Researcher: What is the starting design, and how does it sit on its target?

Modeller: It is a nanobody against a gluconate 2-dehydrogenase subunit 3 family protein from an unclassified Pseudorhodobacter, possibly one domain of it. Every structure and outcome here comes from prediction, with no laboratory measurement behind it.

Researcher: The target sequence is: MEKLHSTLPLIADQATRPNAARDFTAAFFALYEAQAAGLTKAQQETVDRFLIGSAHILEPALPFLDYNLSDRIEARLASGAQADDWPIICQLRSTLEALKELYDLHLPVADLIPDDPDLDQALRDHAKGATGVTAPKGFPDSHWWWAQAKA

The starting nanobody, numbered sequentially rather than by an antibody scheme, is: QVQLVESGGGSVQAGGSLRLSCAASGSLSEFNAVGWYRQAPGKQRELVAAISERRPPLYADFVKGRFTISRDNAKNTVYLQMNSLKPEDTAVYYCKATIDDGSNPFYDDDYWGQGTQVTVSS

Modelled complex:
């Protein structure tokens, strides 16, 4: 609960300010982690209300956010994806998917954050040799990149 | 610290062309992505185009092939070539760069230029 209460104001603030991307991704991933691990009914209602109220604020930023996060993943893959990179890559890729999952009812997420099969193929190609990475509690099987790292 | 300076704005007749420049004080290869945004009076700032070293350029739907973003690493400059300009393209154009600043996967810094005015007359 405390994590959710502290995260929501940060996300709202980050979405409206210049330089918002600095901490936005971390705050949003933390929100998704909390939801995936399990929220009370009251907490879930608070998150749902936030998502509705924030959708139009985030909509113009989502295409660039997608571009930037995807580029950060690709940069780390191009550098050889060291063992310490793989948890980061998985966290970034899950943040992209969480944006789509959480805003699907409120925004045309397929247009704003389109599927990127070349990125996903690159993730599969580099997943060999990754070790010691475990998905956070409650993360869905649709976040398959965590499972690839288990090999 | 990183500084971004836009130039190339000005007044032009509809159908005309302008080339905007975004010069960075550091190396462009240290940035993740560089984007051009615009803000018309009374409107929200909106993405126009973005470019990185690795990904194909991203363009807003309203660009419709009229604008081209490019980068010159030797000059540490990102360009926006704007052709077939329309009065609705009138806005202040801003350059934005982001840097992934280290081992924390979630921290990156955004840097904005001061903006350059583009005015398109009928």
């Amino acid at each position: 609960m405390e994590k959710l209460h502290s995260t929501l104001p940060l996300i709202a603030d980050q979405a409206t300010r210049p330089n918002a991307a600095r901490d936005f991704t971390a705050a949003f991933f933390a929100l998704y982690e909390a939801q995936a691990a399990g929220l009370t009914k009251a907490q879930q209602e608070t998150v749902d209300r936030f998502l509705i109220g924030s959708a139009h604020i985030l909509e113009p930023a989502l295409p660039f956010l997608d571009y930037n996060l995807s580029d950060r993943i690709e940069a780390r893959l191009a550098s050889g994806a060291q063992a310490d990179d793989w948890p980061i890559i998985c966290q970034l890729r899950s943040t992209l998917e969480a944006l789509k999952e959480l805003y699907d009812l409120h925004l045309p997420v397929a247009d704003l954050i389109p599927d990127d099969p070349d990125l996903d193929q690159a993730l599969r190609d580099h997943a060999k040799g990754a070790t010691g990475v475990t998905a956070p509690k409650g993360f869905p099987d649709s976040h398959w990149w965590w499972a690839q790292a288990k090999a | 610290q990183v500084q971004l300076v836009e130039s190339g704005g000005g007044s032009v007749q509809a159908g005309g062309s302008l080339r905007l420049s975004c010069a960075a004080s550091g190396s462009l290869s240290e940035f993740n992505a560089v984007g051009w945004y615009r803000q018309a009076p009374g409107k929200q700032r909106e993405l126009v185009a973005a470019i990185s070293e690795r990904r194909p350029p991203l363009y807003a739907d309203f660009v419709k092939g009229r604008f081209t973003i490019s980068r010159d690493n030797a000059k540490n400059t990102v360009y926006l070539q704007m052709n077939s300009l329309k009065p609705e393209d009138t806005a202040v154009y801003y350059c934005k760069a982001t840097i992934d600043d280290g081992s924390n996967p979630f921290y990156d810094d955004d840097y904005w230029g001061q903006g350059t005015q583009v005015t398109v007359s009928s």

Modeller: The site is mostly helical. The binder's A33, L47, A50 and L58 gather around the target's F64 and Y67, while R54 and R55 in CDR2 reach the target's acidic D71, E74 and D116. In CDR3, D100 and D108 pair with target R72, and F106 lies against target T25, A26, F29 and Q91.

Researcher: The first trial makes two changes in the binder's CDR3, F106N and D108G. What happens?

Modeller: The pair is predicted to be neutral, so the start remains the parent sequence, the design we build on. N106 trades the ring's packing for a hydrogen bond to target Q91. G108 gives up the links to target N68 and R72, and its backbone bonds to target R22. The contacts don't explain why these losses cost so little.

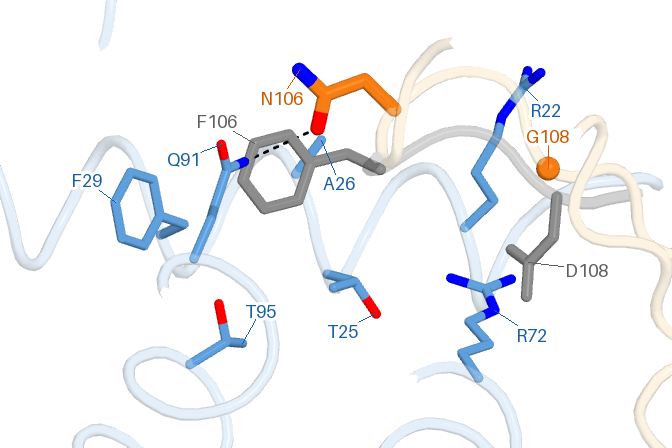
F106N and D108G near target R22, F29, R72 and Q91, with old side chains gray, new ones orange and target residues blue. The close-ups each come from a single predicted structure, whose polar contacts are dashed; the text goes by what most predictions agree on, which may be fewer bonds.

Researcher: What about F106L with D108T?

Modeller: This is expected to enhance affinity, and it becomes the parent sequence. L106 packs against target A26, Q91 and L92, and its backbone hydrogen-bonds to target R72. T108 rests on target D23 and R72, replacing the aspartate's salt bridge and hydrogen bond. Leucine may fit the largely nonpolar patch better, or removing an acid near D23 may help, but neither change is isolated.

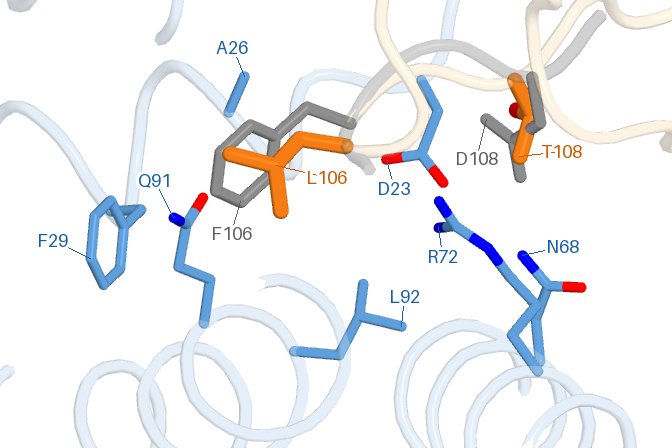
F106L and D108T beside target D23, A26, R72, Q91 and L92.

Researcher: And Y107N, between those two?

Modeller: Predicted binding is stronger, and the change joins the parent sequence. In the previous design, the tyrosine leans on target R22 and A26. Asparagine hydrogen-bonds to target D23 and the backbone of A26, while its own backbone bonds to target R72. A compact amide seems well matched to these polar partners. Elsewhere, binder L106 reaches target F29, and the backbone of binder A33 bonds to target N68.

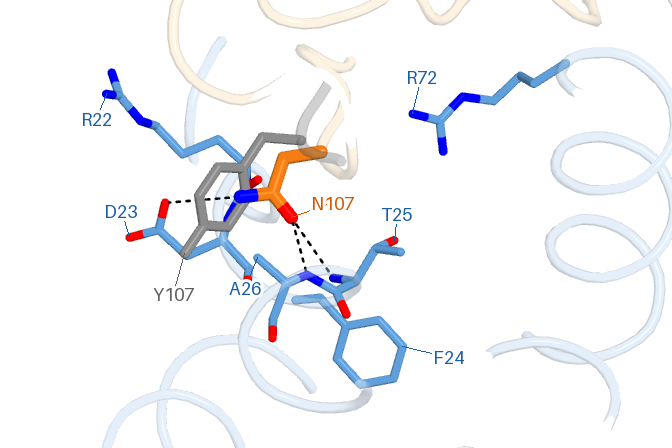
Y107N among target R22, D23, A26 and R72.

Researcher: What does R54H do in CDR2?

Modeller: It is expected to leave affinity about the same, and is not kept. Histidine loses the salt bridge to target D71, but bonds to it through the backbone and still lies against target E74 and A75. That charge pair appears dispensable.

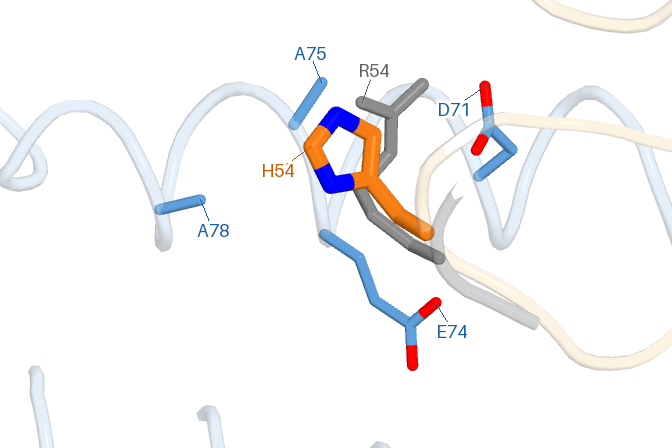
R54H beside target D71, E74 and A75.

Researcher: Suppose R54H comes with T108A.

Modeller: That combination is expected to hurt, so the parent sequence stands. H54 now touches only target E74 and A75. A108 makes a backbone bond with target D23 but loses threonine's packing on R72, and binder T98 loses its contact with target F64 and its hydrogen bond to N68. Since R54H alone is predicted to be neutral, the likely cause is T108A, by itself or in this pairing.

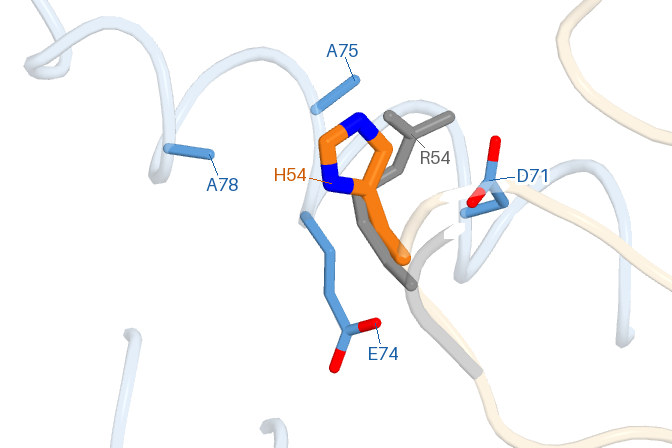
R54H in this paired trial, with target D71, E74 and A75.

Researcher: How do R55K and L106M fare?

Modeller: Predicted binding is essentially unchanged, and neither is adopted. Lysine reproduces arginine's contacts, including the salt bridges to target E74 and D116. Methionine covers leucine's patch and also reaches target T25. Each preserves the old chemistry, which plausibly explains the tolerance.

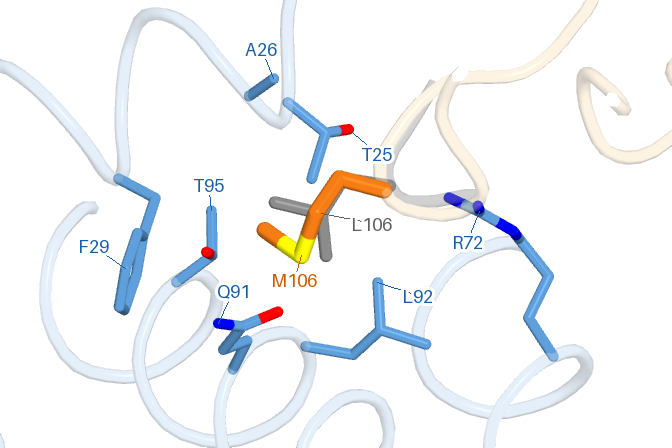
L106M against target T25, A26, F29, Q91 and L92.

Researcher: What about reversing a charge with E53R?

Modeller: The change is predicted to be neutral and is left behind. Glutamate has no consistent contact with the target, and arginine only grazes its D71 and A75. A positive charge near an acid seems to add little without a proper pairing. The bond from binder A33 to target N68 disappears without evident cost.

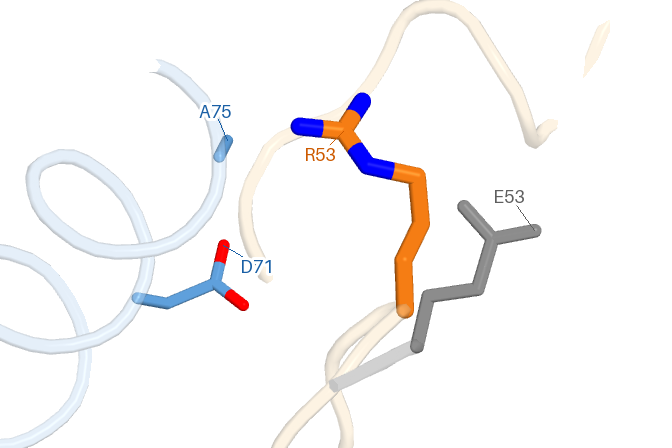
E53R near target D71 and A75.

Researcher: And N32H in CDR1?

Modeller: It is expected neither to help nor to hurt, so N32 stays. Histidine keeps the packing on target R72 and adds a hydrogen bond to D71, while binder D101 gains a salt bridge to target R22. The contacts don't reveal why these additions bring no benefit.

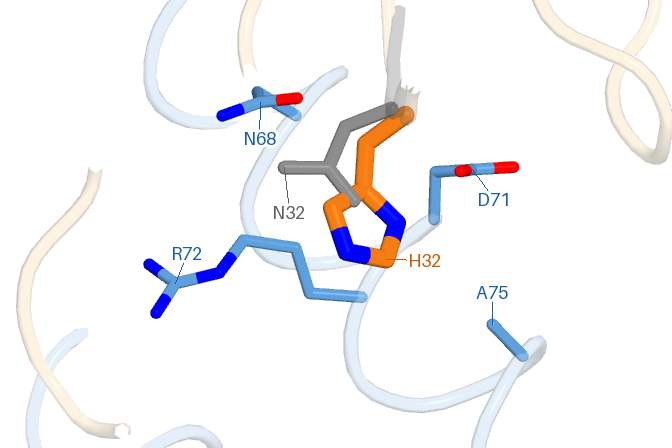
N32H beside target D71 and R72.

Researcher: The next trial combines V34F and N107K.

Modeller: This design is predicted to bind more weakly, and is dropped. Binder position 34, in CDR1, only brushes target F64 with either residue. K107 forms a salt bridge with target D23 but loses asparagine's hydrogen bonds, including those to A26 and R72. That may be a poor exchange, although the bulkier F34 could also disturb the nanobody itself.

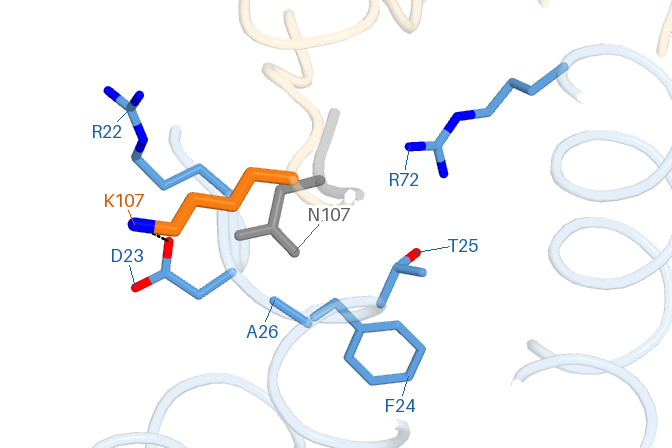
N107K among target D23, A26 and R72.

Researcher: What happens with I51V in CDR2?

Modeller: Predicted affinity holds about level, and I51 remains. Both residues make only glancing contact with target Y67, so trimming a methyl group probably matters little to the interface.

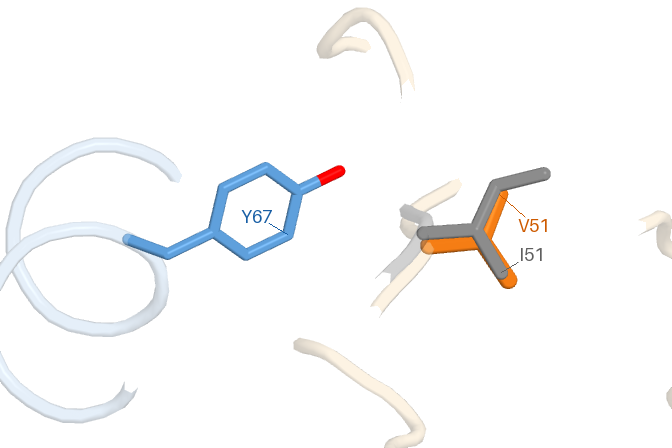
I51V near target Y67.

Researcher: And R54K together with D110R?

Modeller: Together they are predicted to be neutral, leaving the parent sequence as it is. K54 loses the salt bridge to target D71 and settles against A75 and A78. In CDR3, where D110 scarcely meets target A21, arginine packs on target L10 and A21 and bonds to their backbones. Binder K96 and D101 gain salt bridges to target D13 and R22, respectively. Gains and losses may cancel, or both regions may matter little.

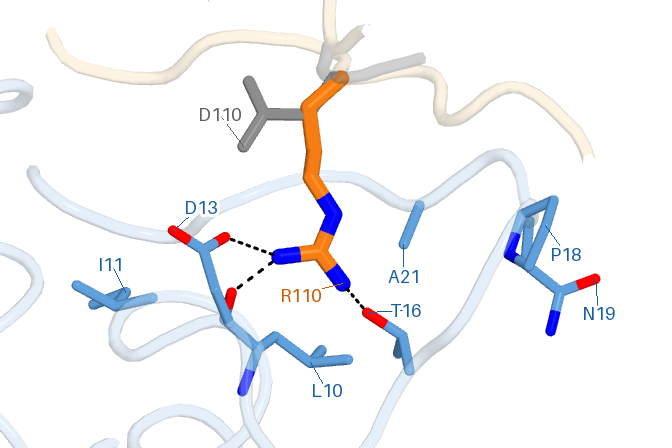
D110R near target L10, D13 and A21.

Researcher: How about R55H with D100Y?

Modeller: Predicted binding is much weaker, and both are discarded. H55 keeps the backbone bond to target Y67, but a hydrogen bond to E74 replaces the salt bridges to E74 and D116. Y100 merely packs on target R72, where aspartate pairs with R72 and R76. Losing charge pairs in both CDR2 and CDR3 is a plausible cause, though this trial cannot divide the blame.

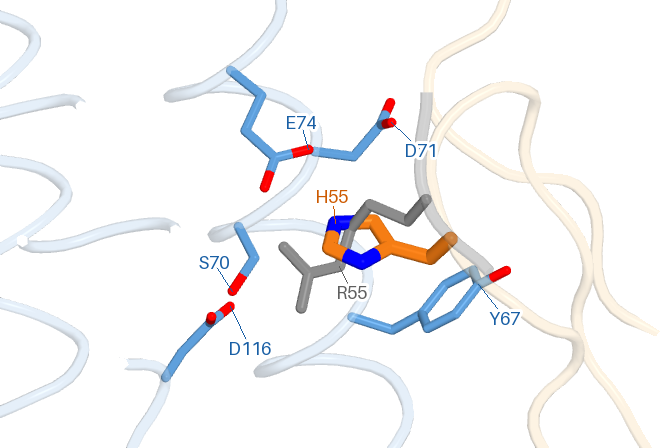
R55H beside target Y67, D71, E74 and D116.

Researcher: What does D100Y do alone?

Modeller: It is expected to reduce affinity, so D100 stays. Tyrosine lies against target R72 and R76 and hydrogen-bonds to R76, but it cannot supply the negative charge these arginines seem to favor. The larger predicted loss in the previous trial suggests that R55H adds harm of its own there.

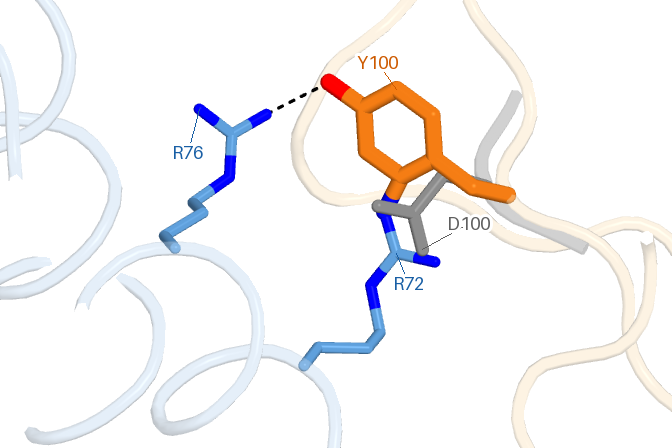
D100Y with target R72 and R76.

Researcher: What about R55M and P56M in CDR2?

Modeller: The pair is predicted to be deleterious and is not carried forward. M55 has no lasting contact with the target, forfeiting arginine's packing and salt bridges. M56 keeps the backbone bond to target Y67, but binder A33 and S52 stop packing on that ring. Binder R54 picks up target E74, apparently without making up the loss. The missing charge may be responsible, though removing proline could also loosen the loop.

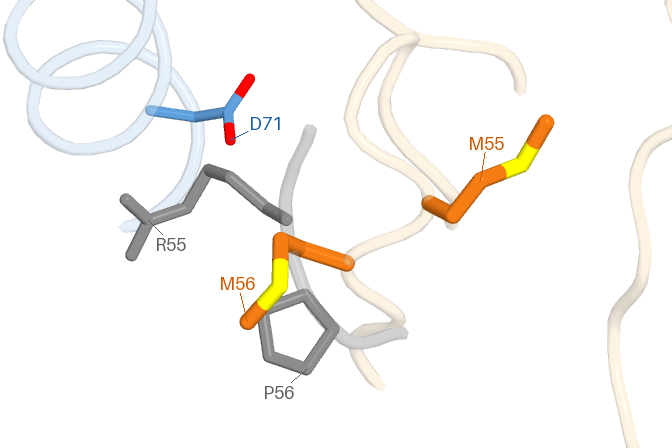
R55M and P56M near target D71, with the old binder laid onto the new pose.

Researcher: And N107F?

Modeller: It is expected to hurt, and N107 is retained. Phenylalanine leans on target R22 and A26, much as tyrosine does, and asparagine's hydrogen bonds to target D23, A26 and R72 vanish. Both rings fare worse than the amide, which suggests that this position rewards compact hydrogen bonding over bulk.

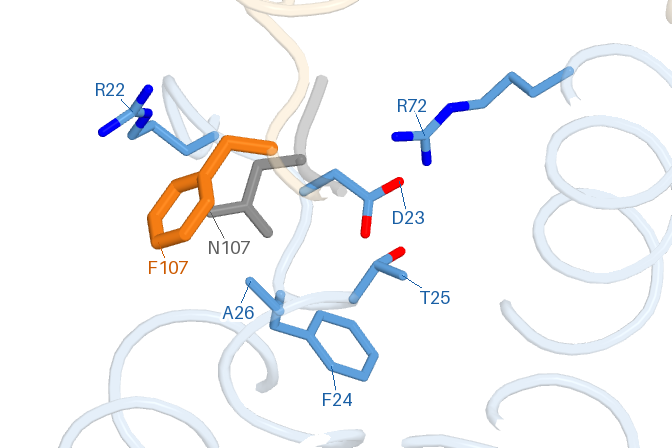
N107F among target R22, D23, A26 and R72.

Researcher: Which design comes out best overall?

Modeller: The one carrying F106L, Y107N and D108T. It is predicted to bind far more tightly than the start, with moderate confidence in the modelled interface. Its sequence is: QVQLVESGGGSVQAGGSLRLSCAASGSLSEFNAVGWYRQAPGKQRELVAAISERRPPLYADFVKGRFTISRDNAKNTVYLQMNSLKPEDTAVYYCKATIDDGSNPLNTDDYWGQGTQVTVSS

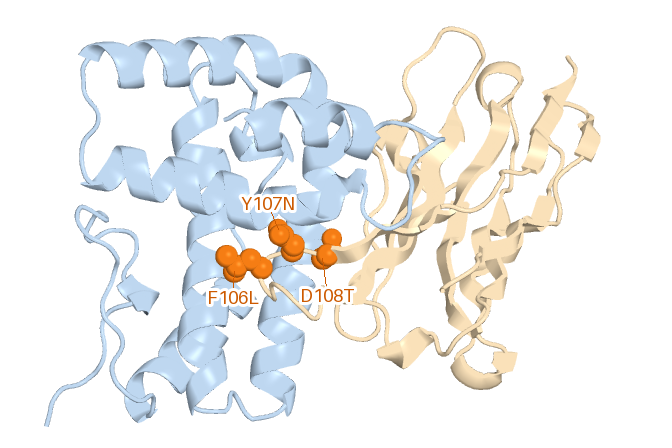
The final complex, with the target pale blue, the binder pale orange and side chains that differ from the start as orange spheres.

Researcher: So what does this target want from a binder?

Modeller: The predictions favor a CDR3 fitted around the target's R72. That means an acid at binder position 100 for target R72 and R76, and asparagine at 107 for target D23 and the A26 backbone. Leucine or methionine suits 106, against target F29 and L92, and threonine suits 108, although neither position is varied alone.

In CDR2, they favor a long, positive side chain at 55, arginine or lysine, facing target E74 and D116. Binder A33, L47, A50 and L58 cover target F64 and Y67, but their preferences are untested. Binder positions 32, 51, 53, 54 and 110 tolerate the substitutions tried, with no predicted gain.

The predictions argue against aromatic rings at 107 and tyrosine at 100. More tentatively, since the evidence comes from paired changes, they discourage removing the charge at 55, lysine at 107 and alanine at 108.